# Designing a minibinder against a Myxococcia DUF3016 protein

An exposed strand edge poses a double chemical problem: its backbone needs hydrogen-bond partners in place of water, and the side chains around it need a complementary surface. On this target, a DUF3016 domain-containing protein from Myxococcia, that surface mixed nonpolar groups with charges of both signs. All structures and binding outcomes here were computed, and none was measured.

Target sequence: MAMRIGSGLGTTLALALLGCGPGGVEHDIEERPLDQAVALDTVVQALAAKSVETATFVTVLLPDRTEWTVDVVGTNLPVAVEFLTAQDRERIGDRVPIQAAPDEMPRVVMVERKDTQQSLMLRVFTDQHFRFQPNPPPDMPEAPYTIREVQARLRRDVSDFIAWYRANNAPPAP

Starting binder, 69 residues: MTFFIAGFDFSLKSPDQRIISIMFGKDYIEITVADKDDNVTIYYYTWDGKDWDEEVEEMTLEEYLEKYR

Computed backbone of the complex, before any changes:
């Protein structure tokens, strides 16, 4: 059984088909990331809708064992969610791997609560992937970048994380 | 210690090891493990239709974090 690493032939063909098509977008309208407060509220509500009770701003140890204060932690499920702003990215540096593009496969990071030593699965979001148009052009009423659509996508991604966690980390049957 | 991930059992080889990251997709799992000396092992699993194929890569934690900035 020969292992052939790095061939990736199918992926290469798909990328070749993506090409630079006609971009059509003439609007250089300002895009803005979700404010952290809006994002945190969206995350907490999405977790609550999945029956996850939460605490905010909990100190954890990152993979390099340095401290970070995480935005949201589940209190009845060992999960956590971080929504990184530009300032957060500068401060955290390379201490966690970050999803480079919004359509990459999800990654969770294992962290440890400082106070209890409880291990948590941390899902890291970056505000670079949750941008909206605050002043959409009046002749394009169906712009895909409304704040409601961006919030809905964040809510969906949080819900998907919880569903994945439960499907793959359920306690053994009694 | 054994972890159940996507219908797939993964066991740490010693109590000195910890899982530090997991990346997952439909037919792909990547598990990153560090030991107490910050030696990192990345386990790459790909489903080929009947079995999970394993690839392994080793580096330091510093090298791992630089790689995945």

The binder's third strand paired with the target backbone at Pro106, Val108 and Met110. Its helix lay against target loops bearing Asp64, Asp94 and Pro97, while an early loop reached target Asn168. Each step mutated the template, meaning the best binder so far.

## Step 1: Phe24 to Tyr and Glu30 to Tyr

With Phe24 to Tyr and Glu30 to Tyr, the binder was predicted to grip the target worse, and the template stayed. Phe24 had rested against target Pro106 and Trp164, and Glu30 had formed a salt bridge with target Arg107. Adding a hydroxyl to the ring or removing the charge could each have cost something, but the variant could not be placed reliably enough to tell.

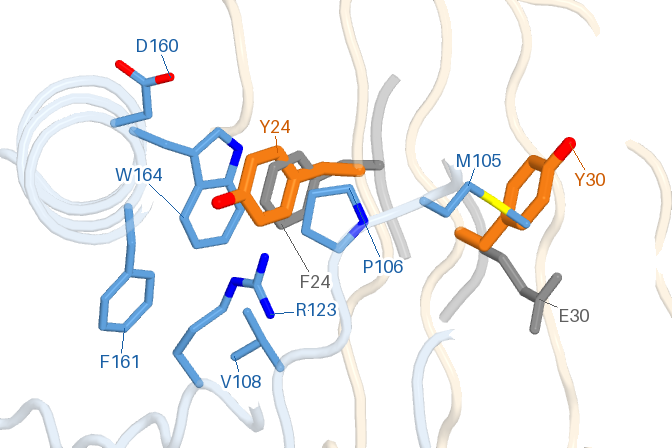
Phe24 to Tyr and Glu30 to Tyr, with target Met105, Pro106 and Trp164; in close-ups, old side chains are gray, new ones orange and target residues blue. Each close-up shows one of several predicted models, with close polar atoms joined by dashes; the description keeps to bonds found in a majority of the models.

## Step 2: Phe24 to Trp

The Phe24 to Trp variant gained predicted strength and became the template. Tryptophan kept the backbone hydrogen bond to target Pro106 and the packing against Pro106 and Trp164, while also reaching Arg107 and Val108. The broader indole probably covered this surface more fully. The binder's Leu65 and Tyr68 also picked up contacts along the target loop from Asp94 to Ile98.

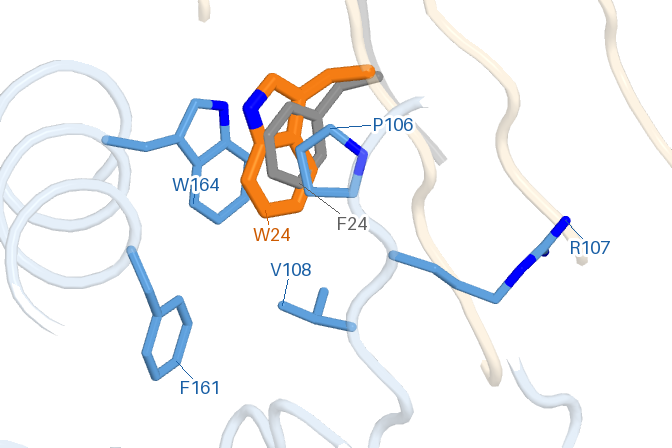
Phe24 to Trp, with target Pro106, Arg107, Val108 and Trp164.

## Step 3: Thr2 to Glu and Trp24 to Phe

Combining Thr2 to Glu with Trp24 to Phe gave modelled binding that underperformed the template, so neither was kept. Position 2 had no lasting target contact in either form, whereas the smaller ring let go of target Arg107 and Val108. Given step 2, the reversion was the likelier cause.

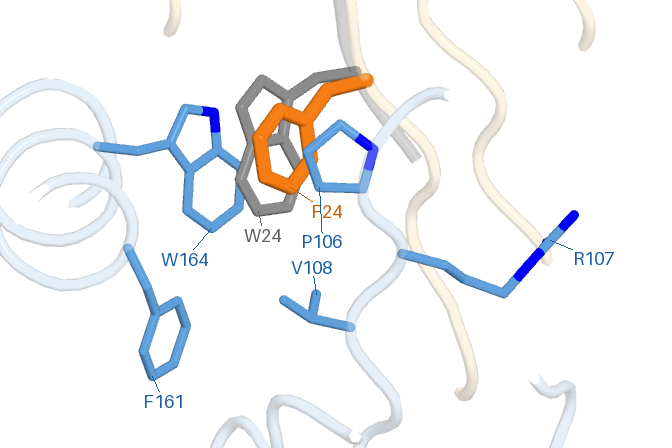
Trp24 to Phe, with target Pro106, Arg107, Val108 and Trp164.

## Step 4: Phe4 to Thr and Ala6 to Asn

With Phe4 to Thr and Ala6 to Asn, the computed grip improved, and both were carried forward. Position 4 only grazed the target before and after. Ala6 had merely brushed target Asn168 in the template, but Asn6 hydrogen-bonded to it through both backbone and side chain. Pairing these amides may have outweighed the packing lost by the binder's Tyr64 and Leu65, though neither mutation was tried alone.

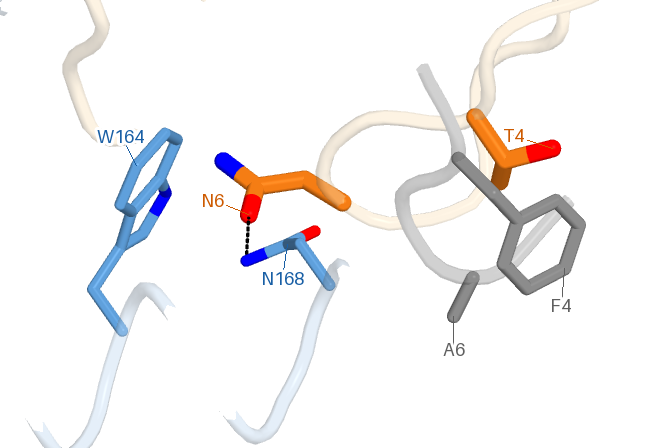
Phe4 to Thr and Ala6 to Asn, with target Trp164 and Asn168.

## Step 5: Glu30 to Thr and Tyr68 to His

The variant with Glu30 to Thr and Tyr68 to His lost a great deal of predicted strength and was dropped. Threonine could not replace the salt bridge to target Arg107, while Tyr68 had only skimmed target Val96, Pro97 and Ile98. As in step 1, Glu30 was gone and no dependable complex emerged, but the accompanying mutation again left the cause open.

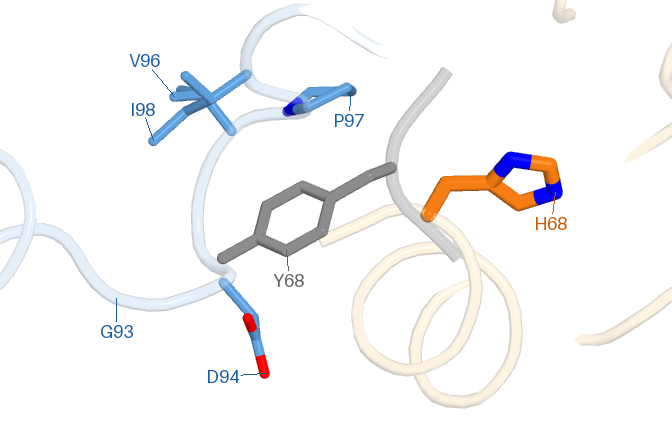
Tyr68 to His, with target Val96, Pro97 and Ile98.

## Step 6: Ile20 to Leu

The Ile20 to Leu variant fell short of the template in predicted binding and was set aside. The backbone bond to target Met110 survived, but packing on target Pro63 vanished, as did the hydrogen bond from binder Tyr64 to target Arg107. Since these residues are isomers, shape probably mattered: isoleucine branches next to the backbone, which suits a strand.

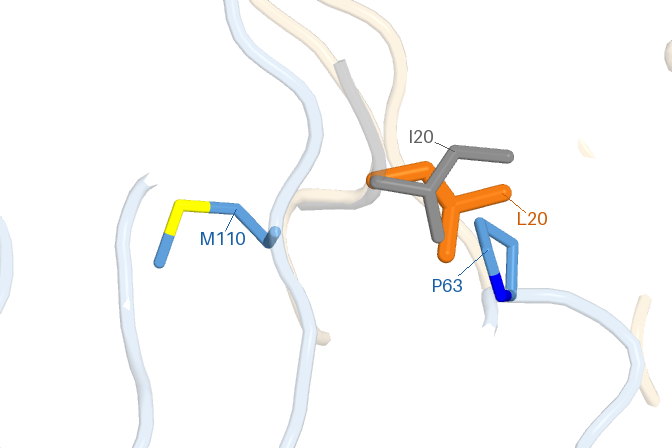
Ile20 to Leu, with target Pro63 and Met110.

## Step 7: Ile5 to Val and Glu66 to His

With Ile5 to Val and Glu66 to His, the binder was expected to hold the target better, and this became the template. Position 5 stayed in light contact with target Trp164 and Asn168. Glu66 had hardly met target Asp94, whereas histidine packed against it and formed a hydrogen bond. Replacing an acid with a donor beside a carboxylate plausibly helped, although Val5 may have contributed.

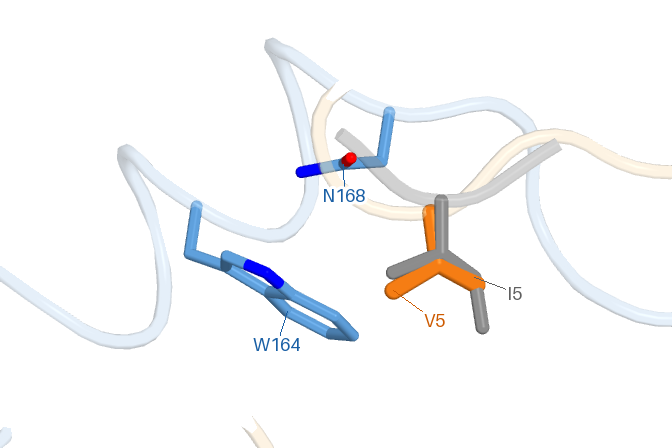
Ile5 to Val, with target Trp164 and Asn168.

## Step 8: Ile22 to Leu and Asp38 to Trp

Together, Ile22 to Leu and Asp38 to Trp sharply weakened the computed interaction, and both were discarded. Ile22 had paired its backbone with target Val108 and packed against Val108 and Trp164; Asp38 had formed a salt bridge with target Arg65. Either the altered branching or the lost charge could have been responsible, and the variant's position was too uncertain to distinguish them.

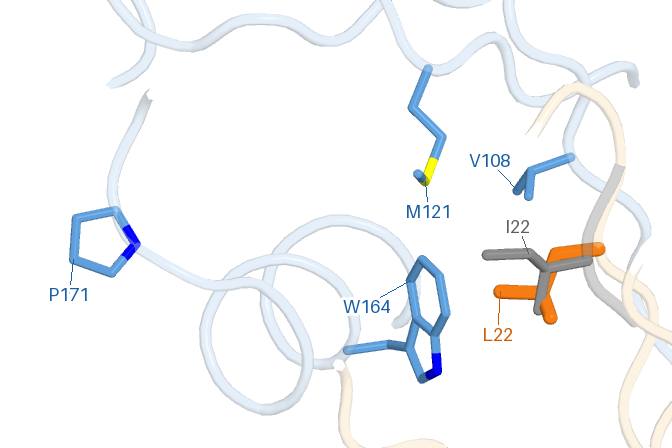
Ile22 to Leu, with target Val108, Met121 and Trp164.

## Step 9: Leu61 to Val

The Leu61 to Val variant lagged far behind the template in predicted binding and was not retained. Leucine had packed against target Asp64, which the shorter valine no longer steadily reached. Hydrogen bonds from binder Tyr64 to target Arg107 and binder His66 to target Asp94 also disappeared. Valine suits helices less well, so the whole helix may have shifted.

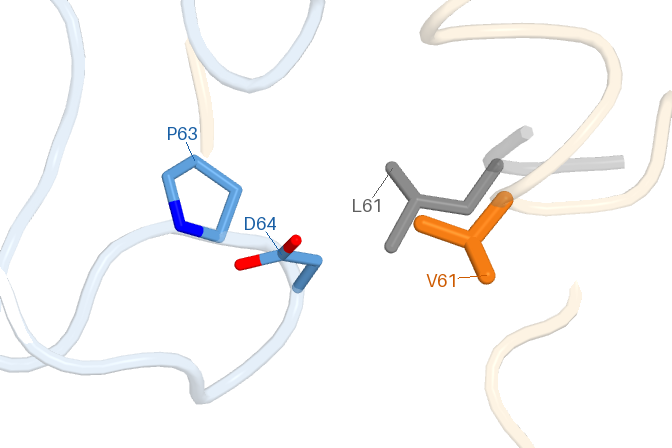
Leu61 to Val, with target Pro63 and Asp64.

## Step 10: Ile22 to Tyr and Trp24 to Phe

With Ile22 to Tyr and Trp24 to Phe, the modelled grip was much worse, leaving the template unchanged. Tyr22 stayed on target Val108 but traded Trp164 for Met110 and Met121. Phe24 touched only target Trp164 and lacked the backbone bond to Pro106. Phenylalanine had kept that bond in step 3, suggesting that the bulky tyrosine helped pry this end of the strand away.

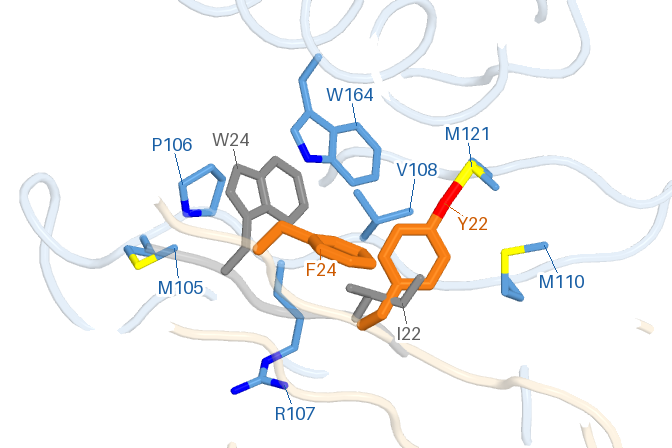
Ile22 to Tyr and Trp24 to Phe, with target Pro106, Val108, Met110, Met121 and Trp164.

## Step 11: Ile20 to Thr

The Ile20 to Thr variant lost much of the template's predicted strength and was dropped. It preserved both the packing on target Pro63 and the backbone bond to Met110, although binder Tyr64 again released target Arg107. These contacts hardly explained so large a loss. Threonine branches like isoleucine but is smaller and polar, so this position probably needed nonpolar bulk as well as shape.

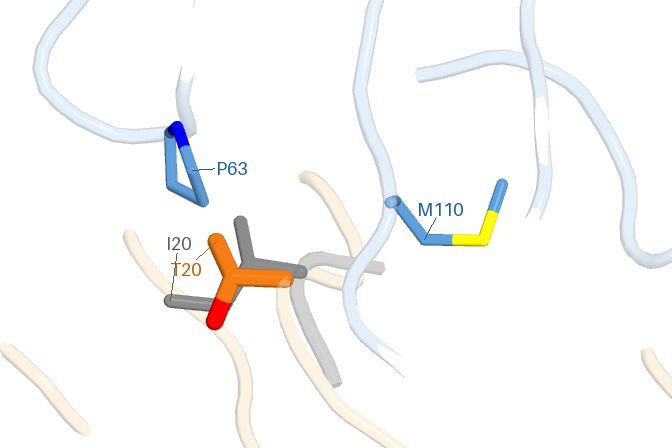
Ile20 to Thr, with target Pro63 and Met110.

## Step 12: Phe3 to Val and Asn39 to Ile

The variant with Phe3 to Val and Asn39 to Ile outperformed the template in computed binding and replaced it. Phe3 had just grazed target Asn169, and neither new residue held a target contact, so the interface offered no explanation. Both favor strands and might have steadied the binder's own sheet.

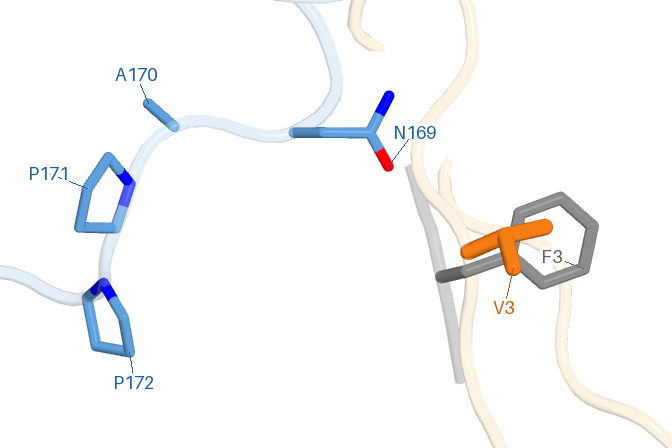
Phe3 to Val, with target Asn169, Ala170, Pro171 and Pro172.

## Step 13: Ser21 to Phe and Tyr64 to Trp

With Ser21 to Phe and Tyr64 to Trp, the binder was predicted to grip better, and both entered the template. Ser21 had hydrogen-bonded to target Arg107 and the Val108 backbone, and Tyr64 to Arg107. Now both new rings packed on target Pro97, with Phe21 also lying against Arg107. Aromatic faces suit proline and arginine, which may explain the pair's gain. It came despite the binder losing Glu30's salt bridge and Tyr68's packing with target Arg107, along with an Asn6 hydrogen bond to target Trp164.

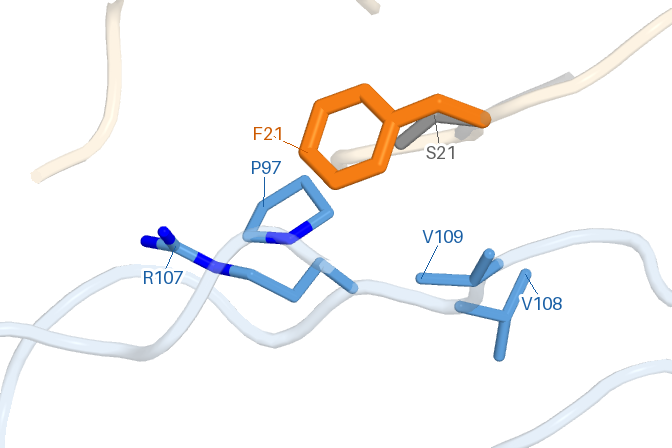
Ser21 to Phe, with target Pro97, Arg107 and Val108.

## Step 14: Phe21 to Ile and Arg69 to Asp

The variant with Phe21 to Ile and Arg69 to Asp suffered a large drop in predicted strength and was not kept. Ile21 still touched target Pro97 but exchanged Arg107 for Val109. Arg69 had packed against target Asp94, where aspartate now placed a like charge. Both the lost ring and the repulsion could have contributed, and new packing of binder Trp64 on target Pro63 did not compensate.

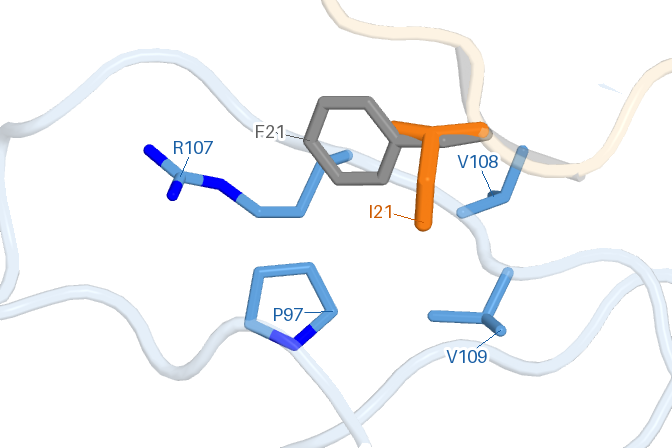
Phe21 to Ile, with target Pro97, Arg107 and Val109.

## Step 15: Leu65 to Lys and Tyr68 to Gln

With Leu65 to Lys and Tyr68 to Gln, predicted binding paralleled that of the template, which was retained. Lysine kept leucine's packing on target Asp94 and Arg95 and added salt bridges to target Asp64 and Asp94. Glutamine, like tyrosine, touched target Pro97. The cost of taking charges out of water may have offset the bridges, or the mutations may have cancelled out.

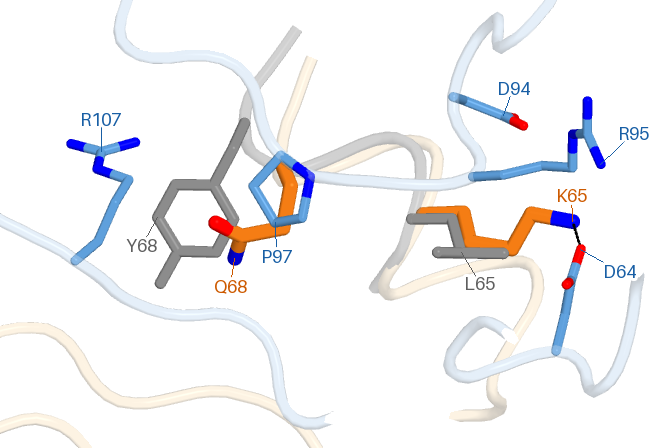
Leu65 to Lys and Tyr68 to Gln, with target Asp64, Asp94, Arg95 and Pro97.

## The final binder

The best design was the template from step 13, predicted to bind far better than the start, with a confidently modelled interface. It carried Val3, Thr4, Val5, Asn6, Phe21, Trp24, Ile39, Trp64 and His66.

Final sequence: MTVTVNGFDFSLKSPDQRIIFIMWGKDYIEITVADKDDIVTIYYYTWDGKDWDEEVEEMTLEEWLHKYR

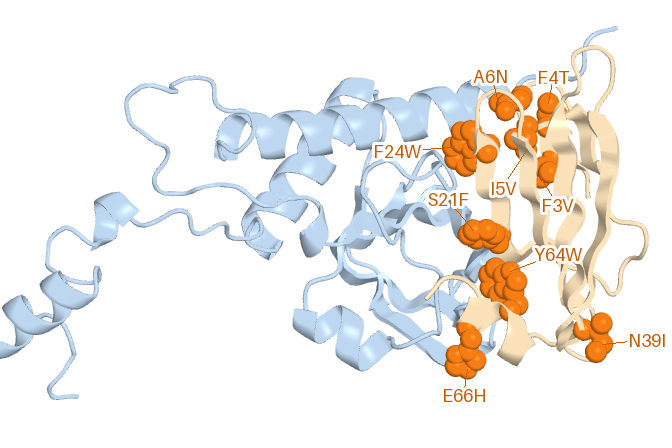
The final complex, with the target pale blue, the binder pale orange and side chains that differ from the start as orange spheres.

## What this target wants

The predictions favored a binder strand paired with target Pro106, Val108 and Met110 and dressed in well-fitted nonpolar side chains. The clearest preferences on the binder were Trp24 beside target Trp164, Ile20 against target Pro63, and Leu61 against target Asp64. Paired mutations gave more tentative support to keeping Ile22, to aromatic rings at 21 and 64 around target Pro97, to Asn6 near target Asn168, and to histidine at 66 and arginine at 69 facing target Asp94.

The predictions argued against leucine or threonine at 20, valine at 61, a smaller ring at 24 and, less certainly, tyrosine at 22 or an acid beside target Asp94. Salt bridges were an unreliable guide: modelled binding improved in a variant that lost one, and held level in a variant that gained them.